# Shaping a nanobody against a uracil-DNA glycosylase inhibitor

The target is the uracil-DNA glycosylase inhibitor of Bacillus phage vB_BpuM-BpSp: MKFNISIISFIFTMIHKNNKRKHNLKRKDNSLMYKNIEDLNKFASKILETEISFEESITFTPDEVEENIGEKPNRDKICHSTSLEDGRVIMLLTELEPNYTPWKLLELEEDGFKELYSKSI

The starting binder is a nanobody: QVQLVESGGGLVQAGGSLRLSCGASGTIFSIFDMGWYRQASGKQRELVASIFSSGRTNYADSVKGRFTISRDNAKNTVYLQMNSLKPEDTAVYYCKAVIFEGRKYRFYWGQGTQVTVSS

Computed backbone of the complex, before any changes:
């Protein structure tokens, strides 16, 4: 079976359809709103001090997140991913719409993941 | 169980060309990233070229303009076209893949294929 392209396309479609933020209450934490992929690109680019452009997004259940990183969240996450010029694979786990708040920024290694950022809950 | 098999290495004169292939076989759900690394005798392994599932490519500065990476998703295969070869390109070339398998990311290396460029 090839790449899981149909699931990826479906996720991107759902993300784009819900791009409008409705309530100022989500802005009470001083502009920590992540409405689209460009907001996430800027977030990761700042941490890595290089231009990041995420190219794929896959929704994971809590069990699937645990299988990958050994930590089980309370709800589904979206994993956004890309590779860098030096061959590193970078993954950003976020909340789902309407505010795709970053949870963890990870670098894939041979034996697991290196945490580059993790939000305190 | 996924396996990566390289082919296409060999002996070539400087200025010549080779095409490497790396096929991924086994139970594969999708391939996230594939690339080529090389290791010359006594040196550290270095990235040569990589290609992401989107088709976006990266190249080491030392090979830009001479090497081209491509992939055939239907065959789960990545290719490295190496043109204008130089003696300093002599190395064992390893395929690497990051594979999305059963909703988990897995990392694989091939066995390597020797490329020797004579002056």
């Amino acid at each position: 079976m090839k790449f899981n392209i149909s699931i990826i396309s479906f996720i991107f479609t759902m993300i784009h359809k819900n791009n409008k933020r409705k309530h100022n209450l989500k802005r009470k934490d001083n502009s920590l709103m992540y409405k689209n992929i460009e907001d996430l690109n800027k977030f990761a680019s700042k941490i890595l001090e290089t231009e990041i452009s995420f190219e794929e997004s896959i929704t994971f259940t809590p069990d699937e997140v645990e299988e990958n990183i050994g930590e089980k969240p309370n709800r589904d996450k979206i994993c956004h991913s890309t590779s860098l010029e030096d061959g590193r694979v970078i993954m950003l786990l976020t909340e789902l719409e309407p505010n795709y708040t970053p949870w963890k920024l990870l670098e894939l290694e041979e034996d697991g993941f290196k945490e580059l950022y993790s939000k305190s809950i | 169980q996924v396996q990566l098999v390289e082919s296409g290495g060999g002996l070539v004169q400087a200025g010549g060309s080779l095409r490497l292939s790396c096929g991924a076989s086994g139970t594969i759900f999708s391939i996230f990233d594939m690339g080529w690394y090389r290791q010359a005798s006594g040196k550290q392994r270095e990235l040569v070229a990589s290609i992401f599932s989107s088709g976006r490519t990266n190249y080491a500065d030392s090979v830009k303009g001479r090497f081209t990476i491509s992939r055939d998703n239907a065959k789960n295969t990545v290719y490295l076209q190496m043109n204008s070869l130089k003696p300093e390109d002599t190395a064992v070339y390893y395929c690497k893949a990051v594979i999305f398998e059963g909703r988990k990311y897995r990392f694989y290396w091939g066995q390597g294929t020797q490329v020797t460029v004579s002056s």

The site spans several target strands, neighbouring loops and part of a helix. The binder's CDR2 loop meets an acidic patch around target Glu55 and Glu56, with CDR1 alongside. CDR3 covers the target's hydrophobic Phe60, Met91 and Leu108 and reaches its helix at Glu64 and Asn68.

All structures and outcomes here come from computation, not measurement. Each mutant is compared with the parent, the best design so far. Edits and numbered positions refer to the binder, and numbering is sequential along each chain.

## CDR1, CDR2 and the acidic patch

Is S30G with R56F better, worse or a tie? Much worse, by prediction. Binder Ser30 only grazes target Phe3, but binder Arg56 forms a salt bridge with target Glu55 and hydrogen bonds with Thr82 and Ser83. Phenylalanine can do neither, which may explain why the mutant has no reliable placement.

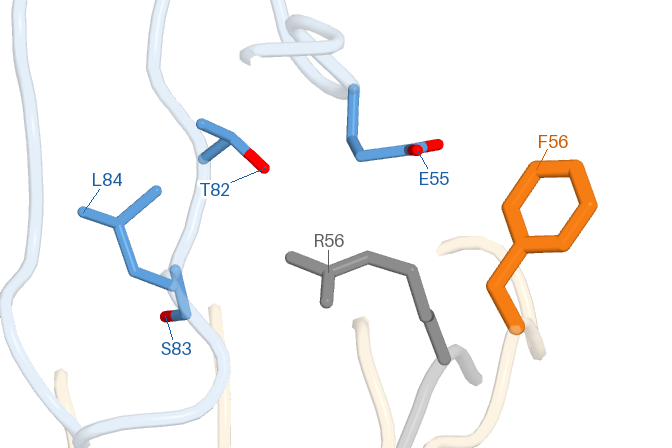
R56F beside target Glu55, Thr82 and Ser83, with the old side chain gray, the new one orange and the target blue. Dashes in these pictures mark polar contacts in a single prediction; the description keeps to bonds found in a majority of the models.

True or false: F29W with S54D costs binding? True, and the predicted loss is large. In the parent, Phe29 brushes target Phe3 and Ser54 hydrogen-bonds to target Glu55. The mutant does not dock convincingly. Repulsion between aspartate and the acidic patch is plausible, though the bulky tryptophan could contribute.

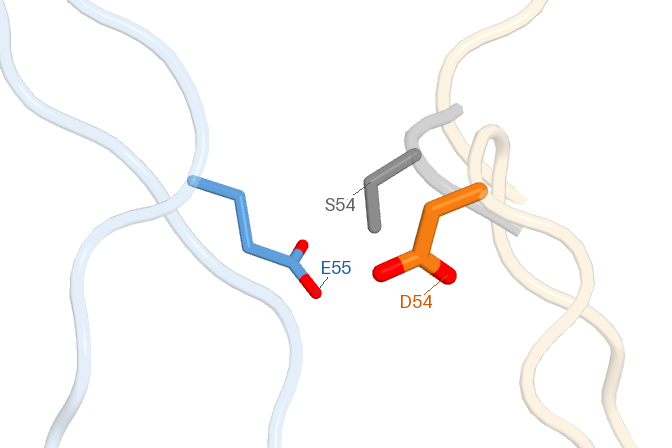
S54D beside target Glu55.

What happens to affinity with F32N and K96L? Predicted affinity falls steeply. Binder Phe32 rests against target Glu56, Ser81 and Val89, while binder Lys96 hydrogen-bonds to the backbone of target Gly87. The edits remove a hydrophobic surface and a hydrogen-bond donor together, and no dependable complex emerges to separate their effects.

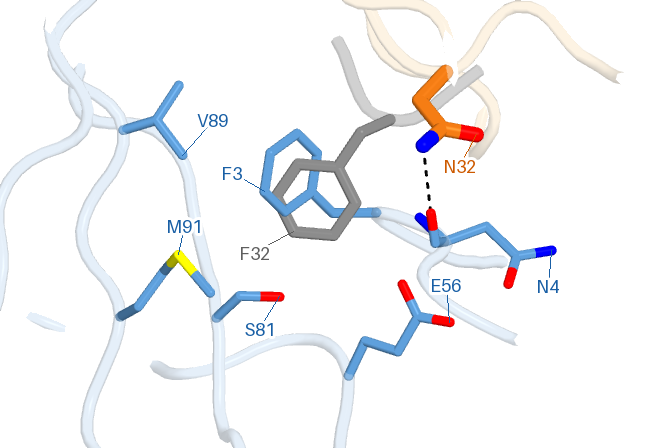
F32N near target Glu56, Ser81 and Val89.

What's the verdict on S53Y with Y105N? Unfavorable: much weaker predicted binding, with no trustworthy pose. Binder Ser53 hydrogen-bonds to target Glu56, and binder Tyr105 covers target Phe60 and Met91. Tyrosine may crowd the first spot, while asparagine probably leaves the hydrophobic second one poorly filled.

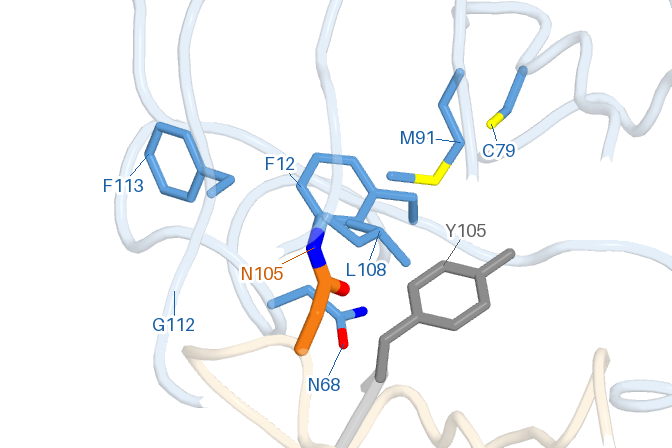
Y105N among target Asn68, Cys79, Met91 and Phe113.

## CDR3, the helix and the hydrophobic face

Suppose F29R and R103G are introduced: what happens to binding? Little change is predicted, and the parent stays. Binder Arg103 contacts target Thr59 and Phe60 and forms a salt bridge with Glu64; glycine keeps only the backbone hydrogen bond to target Asn68. However, the binder's new Arg29 pairs with target Glu64, possibly compensating from another loop.

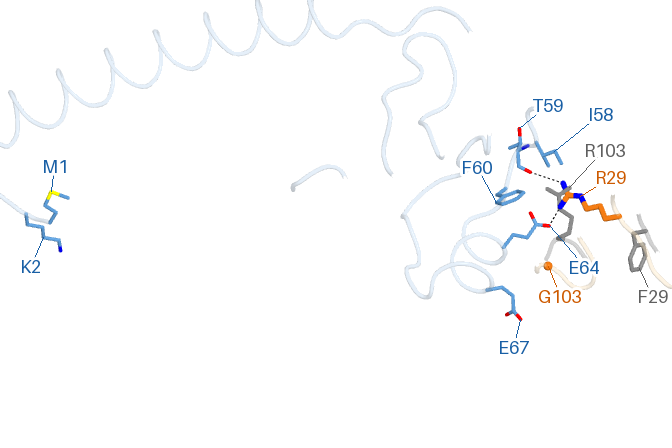
R103G and F29R around target Thr59, Phe60 and Glu64.

Would S30D with V98N hurt how the binder sticks? No real effect is expected, so the parent stays. Position 30 gives up its faint contact, and position 98 moves from target Leu108 to Val89 as the pose shifts. CDR2 loses hydrogen bonds to target Glu55 and Thr82 but gains one to the Glu85 backbone, perhaps a partial offset.

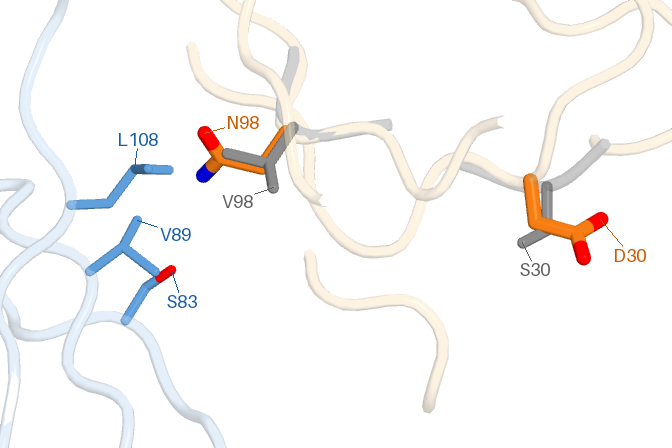
V98N and S30D with target Ser83, Val89 and Leu108, the old binder overlaid on the new pose.

Is S30G with F100L better, worse or a tie? Much better, by prediction, and this mutant becomes the parent. Binder Gly30 has no lasting contact, and Leu100 only skims target Ile58 and Phe60, where phenylalanine sat closely. The framework gains contacts: binder Tyr37 and Leu47 reach target Gly87, and binder Trp109 meets target Glu110. The smaller residues may let the binder settle differently, though neither edit is isolated.

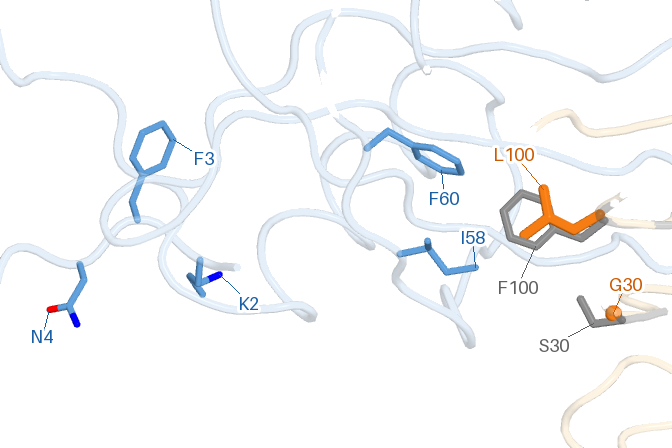
F100L and S30G near target Phe3, Ile58 and Phe60.

True or false: L100V with F107L costs binding? True, a great deal in the prediction. Binder Val100 loses the light touch on target Ile58 and Phe60. Position 107, which spanned target Leu108, Glu109 and Glu110, keeps only Glu110, and the framework lets go of target Gly87. Valine may be too short, and leucine may fit its stretch poorly.

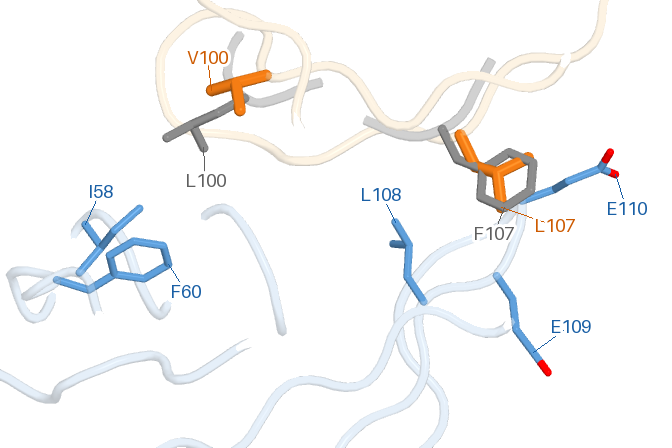
L100V and F107L with target Ile58, Phe60, Leu108 and Glu110.

What happens to affinity with R103Y and Y105G? Computed affinity drops sharply, and the binder's placement becomes uncertain. Tyrosine cannot reproduce the salt bridge from binder Arg103 to target Glu64. Glycine removes the ring with which binder Tyr105 covers target Phe60, Cys79, Met91 and Phe113. Either loss could matter.

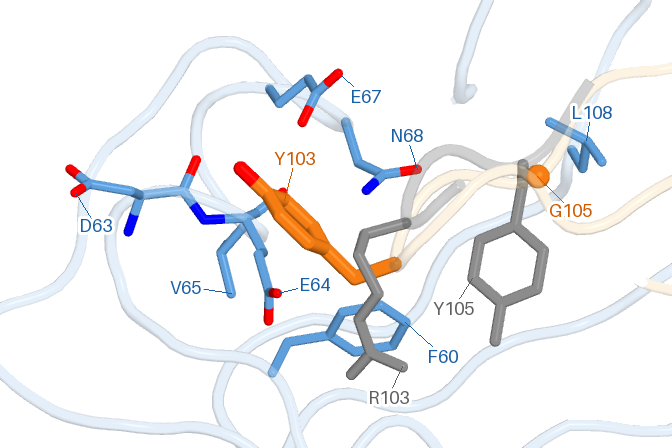
R103Y and Y105G overlaid on the parent's pose, near target Phe60, Glu64 and Asn68.

What's the verdict on S54D with V98I? Strongly unfavorable for modelled binding, with no credible docking. Binder Ser54 hydrogen-bonds to target Glu55, and binder Val98 leans on target Leu108. A second failure involving S54D strengthens the case for charge repulsion, although crowding by isoleucine cannot be excluded.

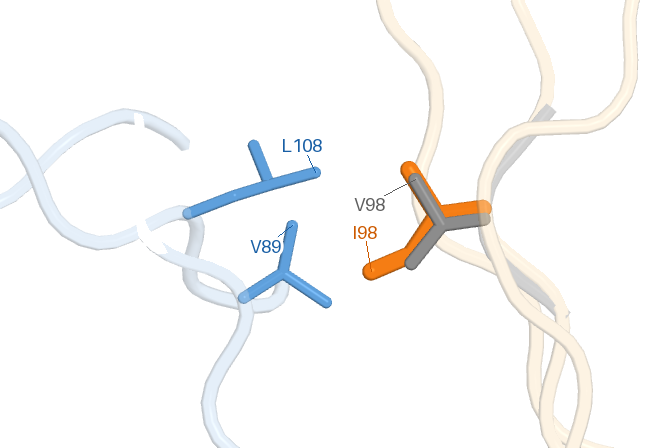
V98I overlaid on the parent's pose, beside target Val89 and Leu108.

## CDR1 and the flanks of CDR3

Suppose F32G and K104R are introduced: what follows? Binding is expected to weaken. Arginine lies against target Glu67 and Asn68 just as lysine does. Glycine, however, gives up the contacts of binder Phe32 with target Glu56 and Ile58, and binder Phe52 also loses target Glu56. The missing side chain at 32 is the likelier cause.

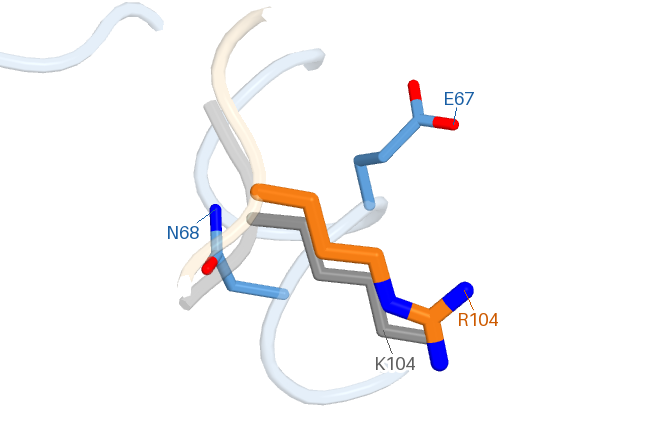
K104R beside target Glu67 and Asn68, the old binder overlaid on the new pose.

Would K96V with F107Y hurt binding? Yes, it's predicted to hurt. Tyrosine keeps phenylalanine's contacts with target Leu108 through Glu110. Valine cannot make lysine's hydrogen bond to target Gly87, and the framework contacts there vanish too. Yet the F29R and R103G mutant loses that lysine bond without a net cost, so the bond alone is an incomplete explanation.

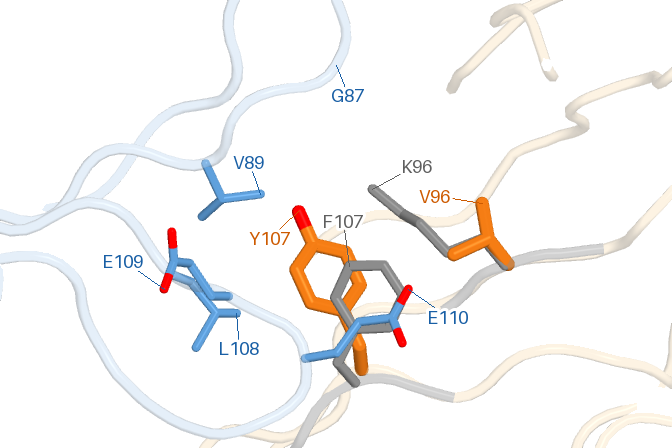
F107Y and K96V with target Gly87, Leu108 and Glu110, the old binder overlaid on the new pose.

Is G30I with F107N better, worse or a tie? Better, as computed, and both edits pass into the parent. Binder Ile30 lightly reaches target Ile58, where glycine had no steady partner. Binder Asn107 keeps the contact with target Leu108 and swaps the ring's other contacts for a hydrogen bond to the target Glu109 backbone. A small polar group may suit this acidic edge. The gain comes even though binder Tyr37, Leu47 and Lys96 all release target Gly87.

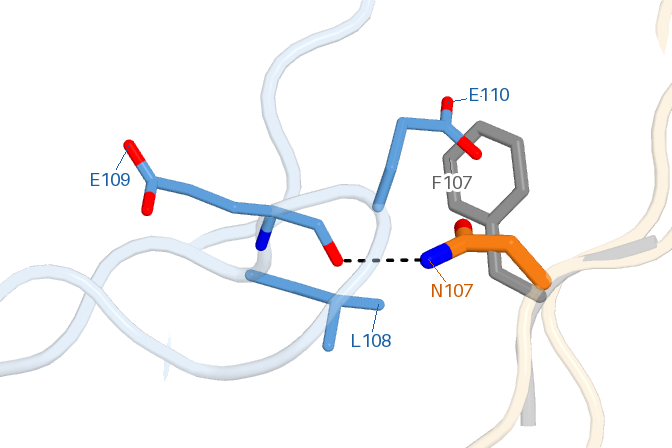
F107N beside target Leu108, Glu109 and Glu110, the old binder overlaid on the new pose.

## The strands beneath CDR2 and CDR3

True or false: F52T with L100F costs binding? True, with a large predicted loss. Binder Phe52 spreads across target Glu55, Glu56 and Ser81 through Ser83, whereas threonine hardly reaches Glu55 and Ser83. The pose shifts, and binder Arg56 loses a hydrogen bond to target Ser83. Position 100 adds target Ile58 to its Phe60 contact, but this does not rescue the mutant.

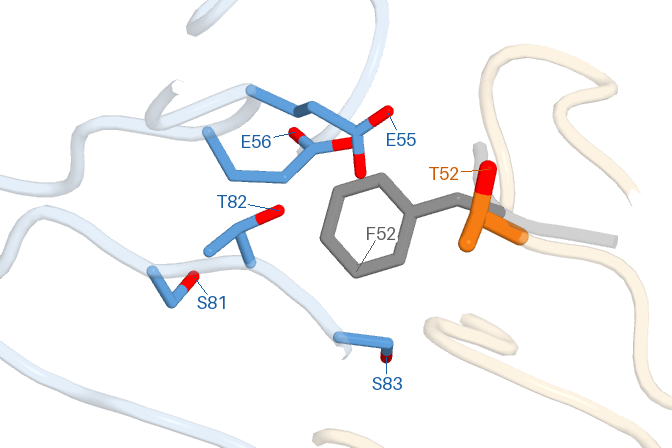
F52T against target Glu55, Glu56, Ser81, Thr82 and Ser83.

What happens to affinity with F32I and S54Q? Predicted affinity rises, making this mutant the parent. Isoleucine touches target Glu56 and Ile58 more lightly than phenylalanine but remains hydrophobic. Glutamine lies along target Glu55, serine's hydrogen-bond partner, and bonds to Glu56 instead. Its longer, neutral side chain plausibly suits the acidic patch, though the credit belongs to the pair.

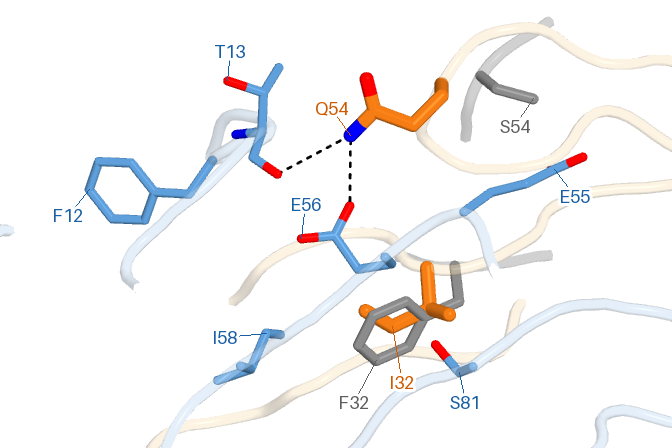
F32I and S54Q near target Glu55, Glu56, Ile58 and Ser81.

What's the verdict on F52L with N107F? Unfavorable: weaker predicted binding. Binder Leu52 holds target Glu55, Thr82 and Ser83 but misses Glu56 and Ser81. Restoring binder Phe107 trades the backbone bond at target Glu109 for contact with Glu110. As with F52T, binder Arg56 loses a bond to target Ser83, suggesting that the ring at 52 helps position it.

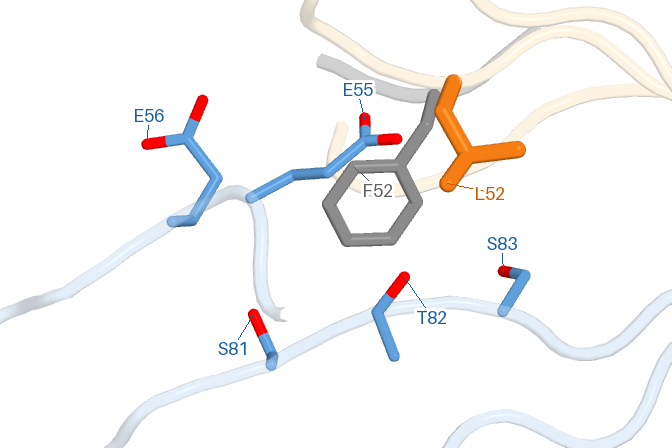
F52L against target Glu55, Glu56, Ser81, Thr82 and Ser83.

Suppose I30L and K96R are introduced: how does binding respond? It hardly changes in the prediction, so the parent stays. Position 30, without a stable contact in this parent, now rests on target Glu56. Binder Lys96 only grazes target Glu110, whereas Arg96 joins binder Tyr37 in bonding to the target Gly87 backbone. Binder Asn107 loses its bond to target Glu109, perhaps cancelling those gains.

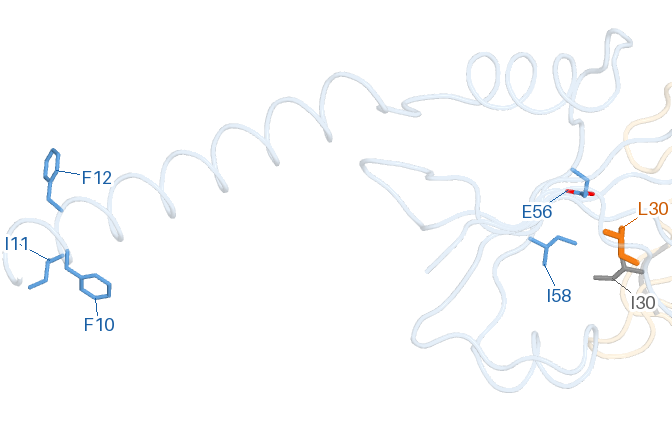
I30L near target Phe12, Glu56 and Ile58.

Would S53P with N58L hurt how the binder sticks? Yes, it's predicted to hurt badly. Binder Ser53 hydrogen-bonds to target Glu56, and binder Asn58 to the backbone of target Leu84. Proline merely brushes target Glu56, and leucine leans on target Glu85. Binder Phe52 also loses some contacts, so replacing these polar groups may unsettle CDR2 more widely.

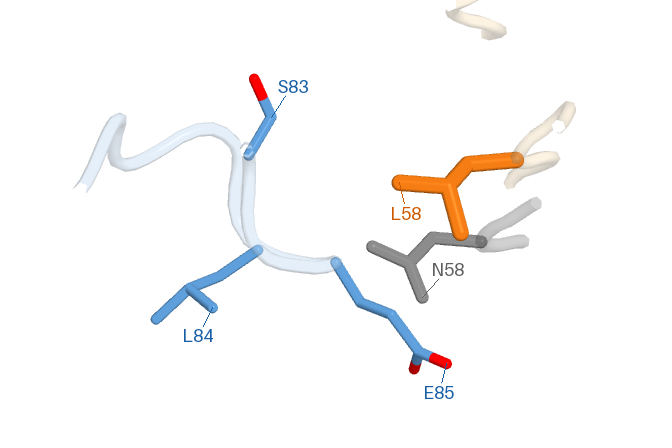
N58L beside target Ser83, Leu84 and Glu85.

Is D33L with Y105L better, worse or a tie? Much worse, as modelled. Position 33 makes only glancing contacts around target Ser83 and Val89 either way. Binder Leu105 keeps target Asn68, Met91 and Phe113 and adds Leu108, but loses Phe60 and Cys79. Hydrophobicity alone may not replace the broad ring, although D33L could share the blame.

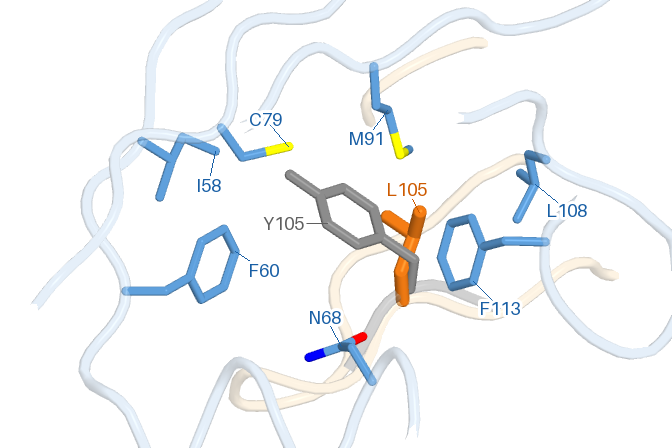
Y105L among target Phe60, Cys79, Met91, Leu108 and Phe113.

## The whole interface

The best design comes from the F32I and S54Q mutant. Relative to the start, it carries S30I, F32I, S54Q, F100L and F107N. Its interface is confidently modelled, and its predicted binding is far better.

Its sequence is: QVQLVESGGGLVQAGGSLRLSCGASGTIFIIIDMGWYRQASGKQRELVASIFSQGRTNYADSVKGRFTISRDNAKNTVYLQMNSLKPEDTAVYYCKAVILEGRKYRNYWGQGTQVTVSS

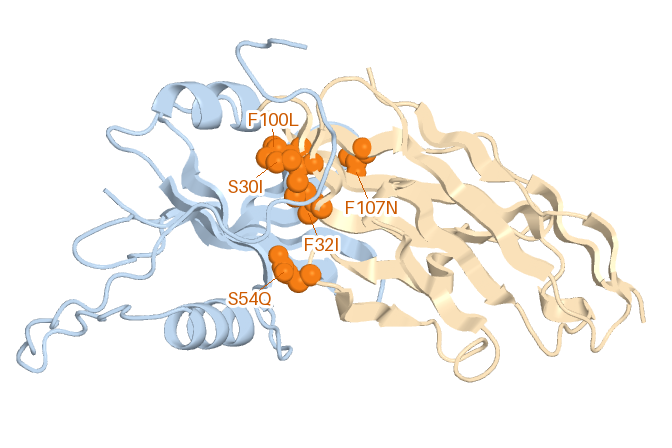
The final complex, with the target pale blue, the binder pale orange and the side chains that differ from the start as orange spheres.

Because the edits come in pairs, preferences at single positions are inferences. At the acidic patch, the predictions favor a broad aromatic side chain at binder position 52, surrounded by hydrogen-bond donors: Ser53, Gln54, the positively charged Arg56, and Asn58.

In CDR3, they favor binder Tyr105 over target Phe60, Cys79, Met91 and Phe113, and an arginine within reach of target Glu64, supplied here by position 103. Leucine at 100, asparagine at 107 and a hydrophobic residue at 32 accompany the gains. Position 30 is comparatively tolerant, and contacts with target Gly87 appear dispensable.

The predictions argue against a negative charge at 54, smaller replacements for the rings at 52 and 105, glycine or asparagine at 32, and edits that sacrifice CDR2's hydrogen bonds for nonpolar side chains.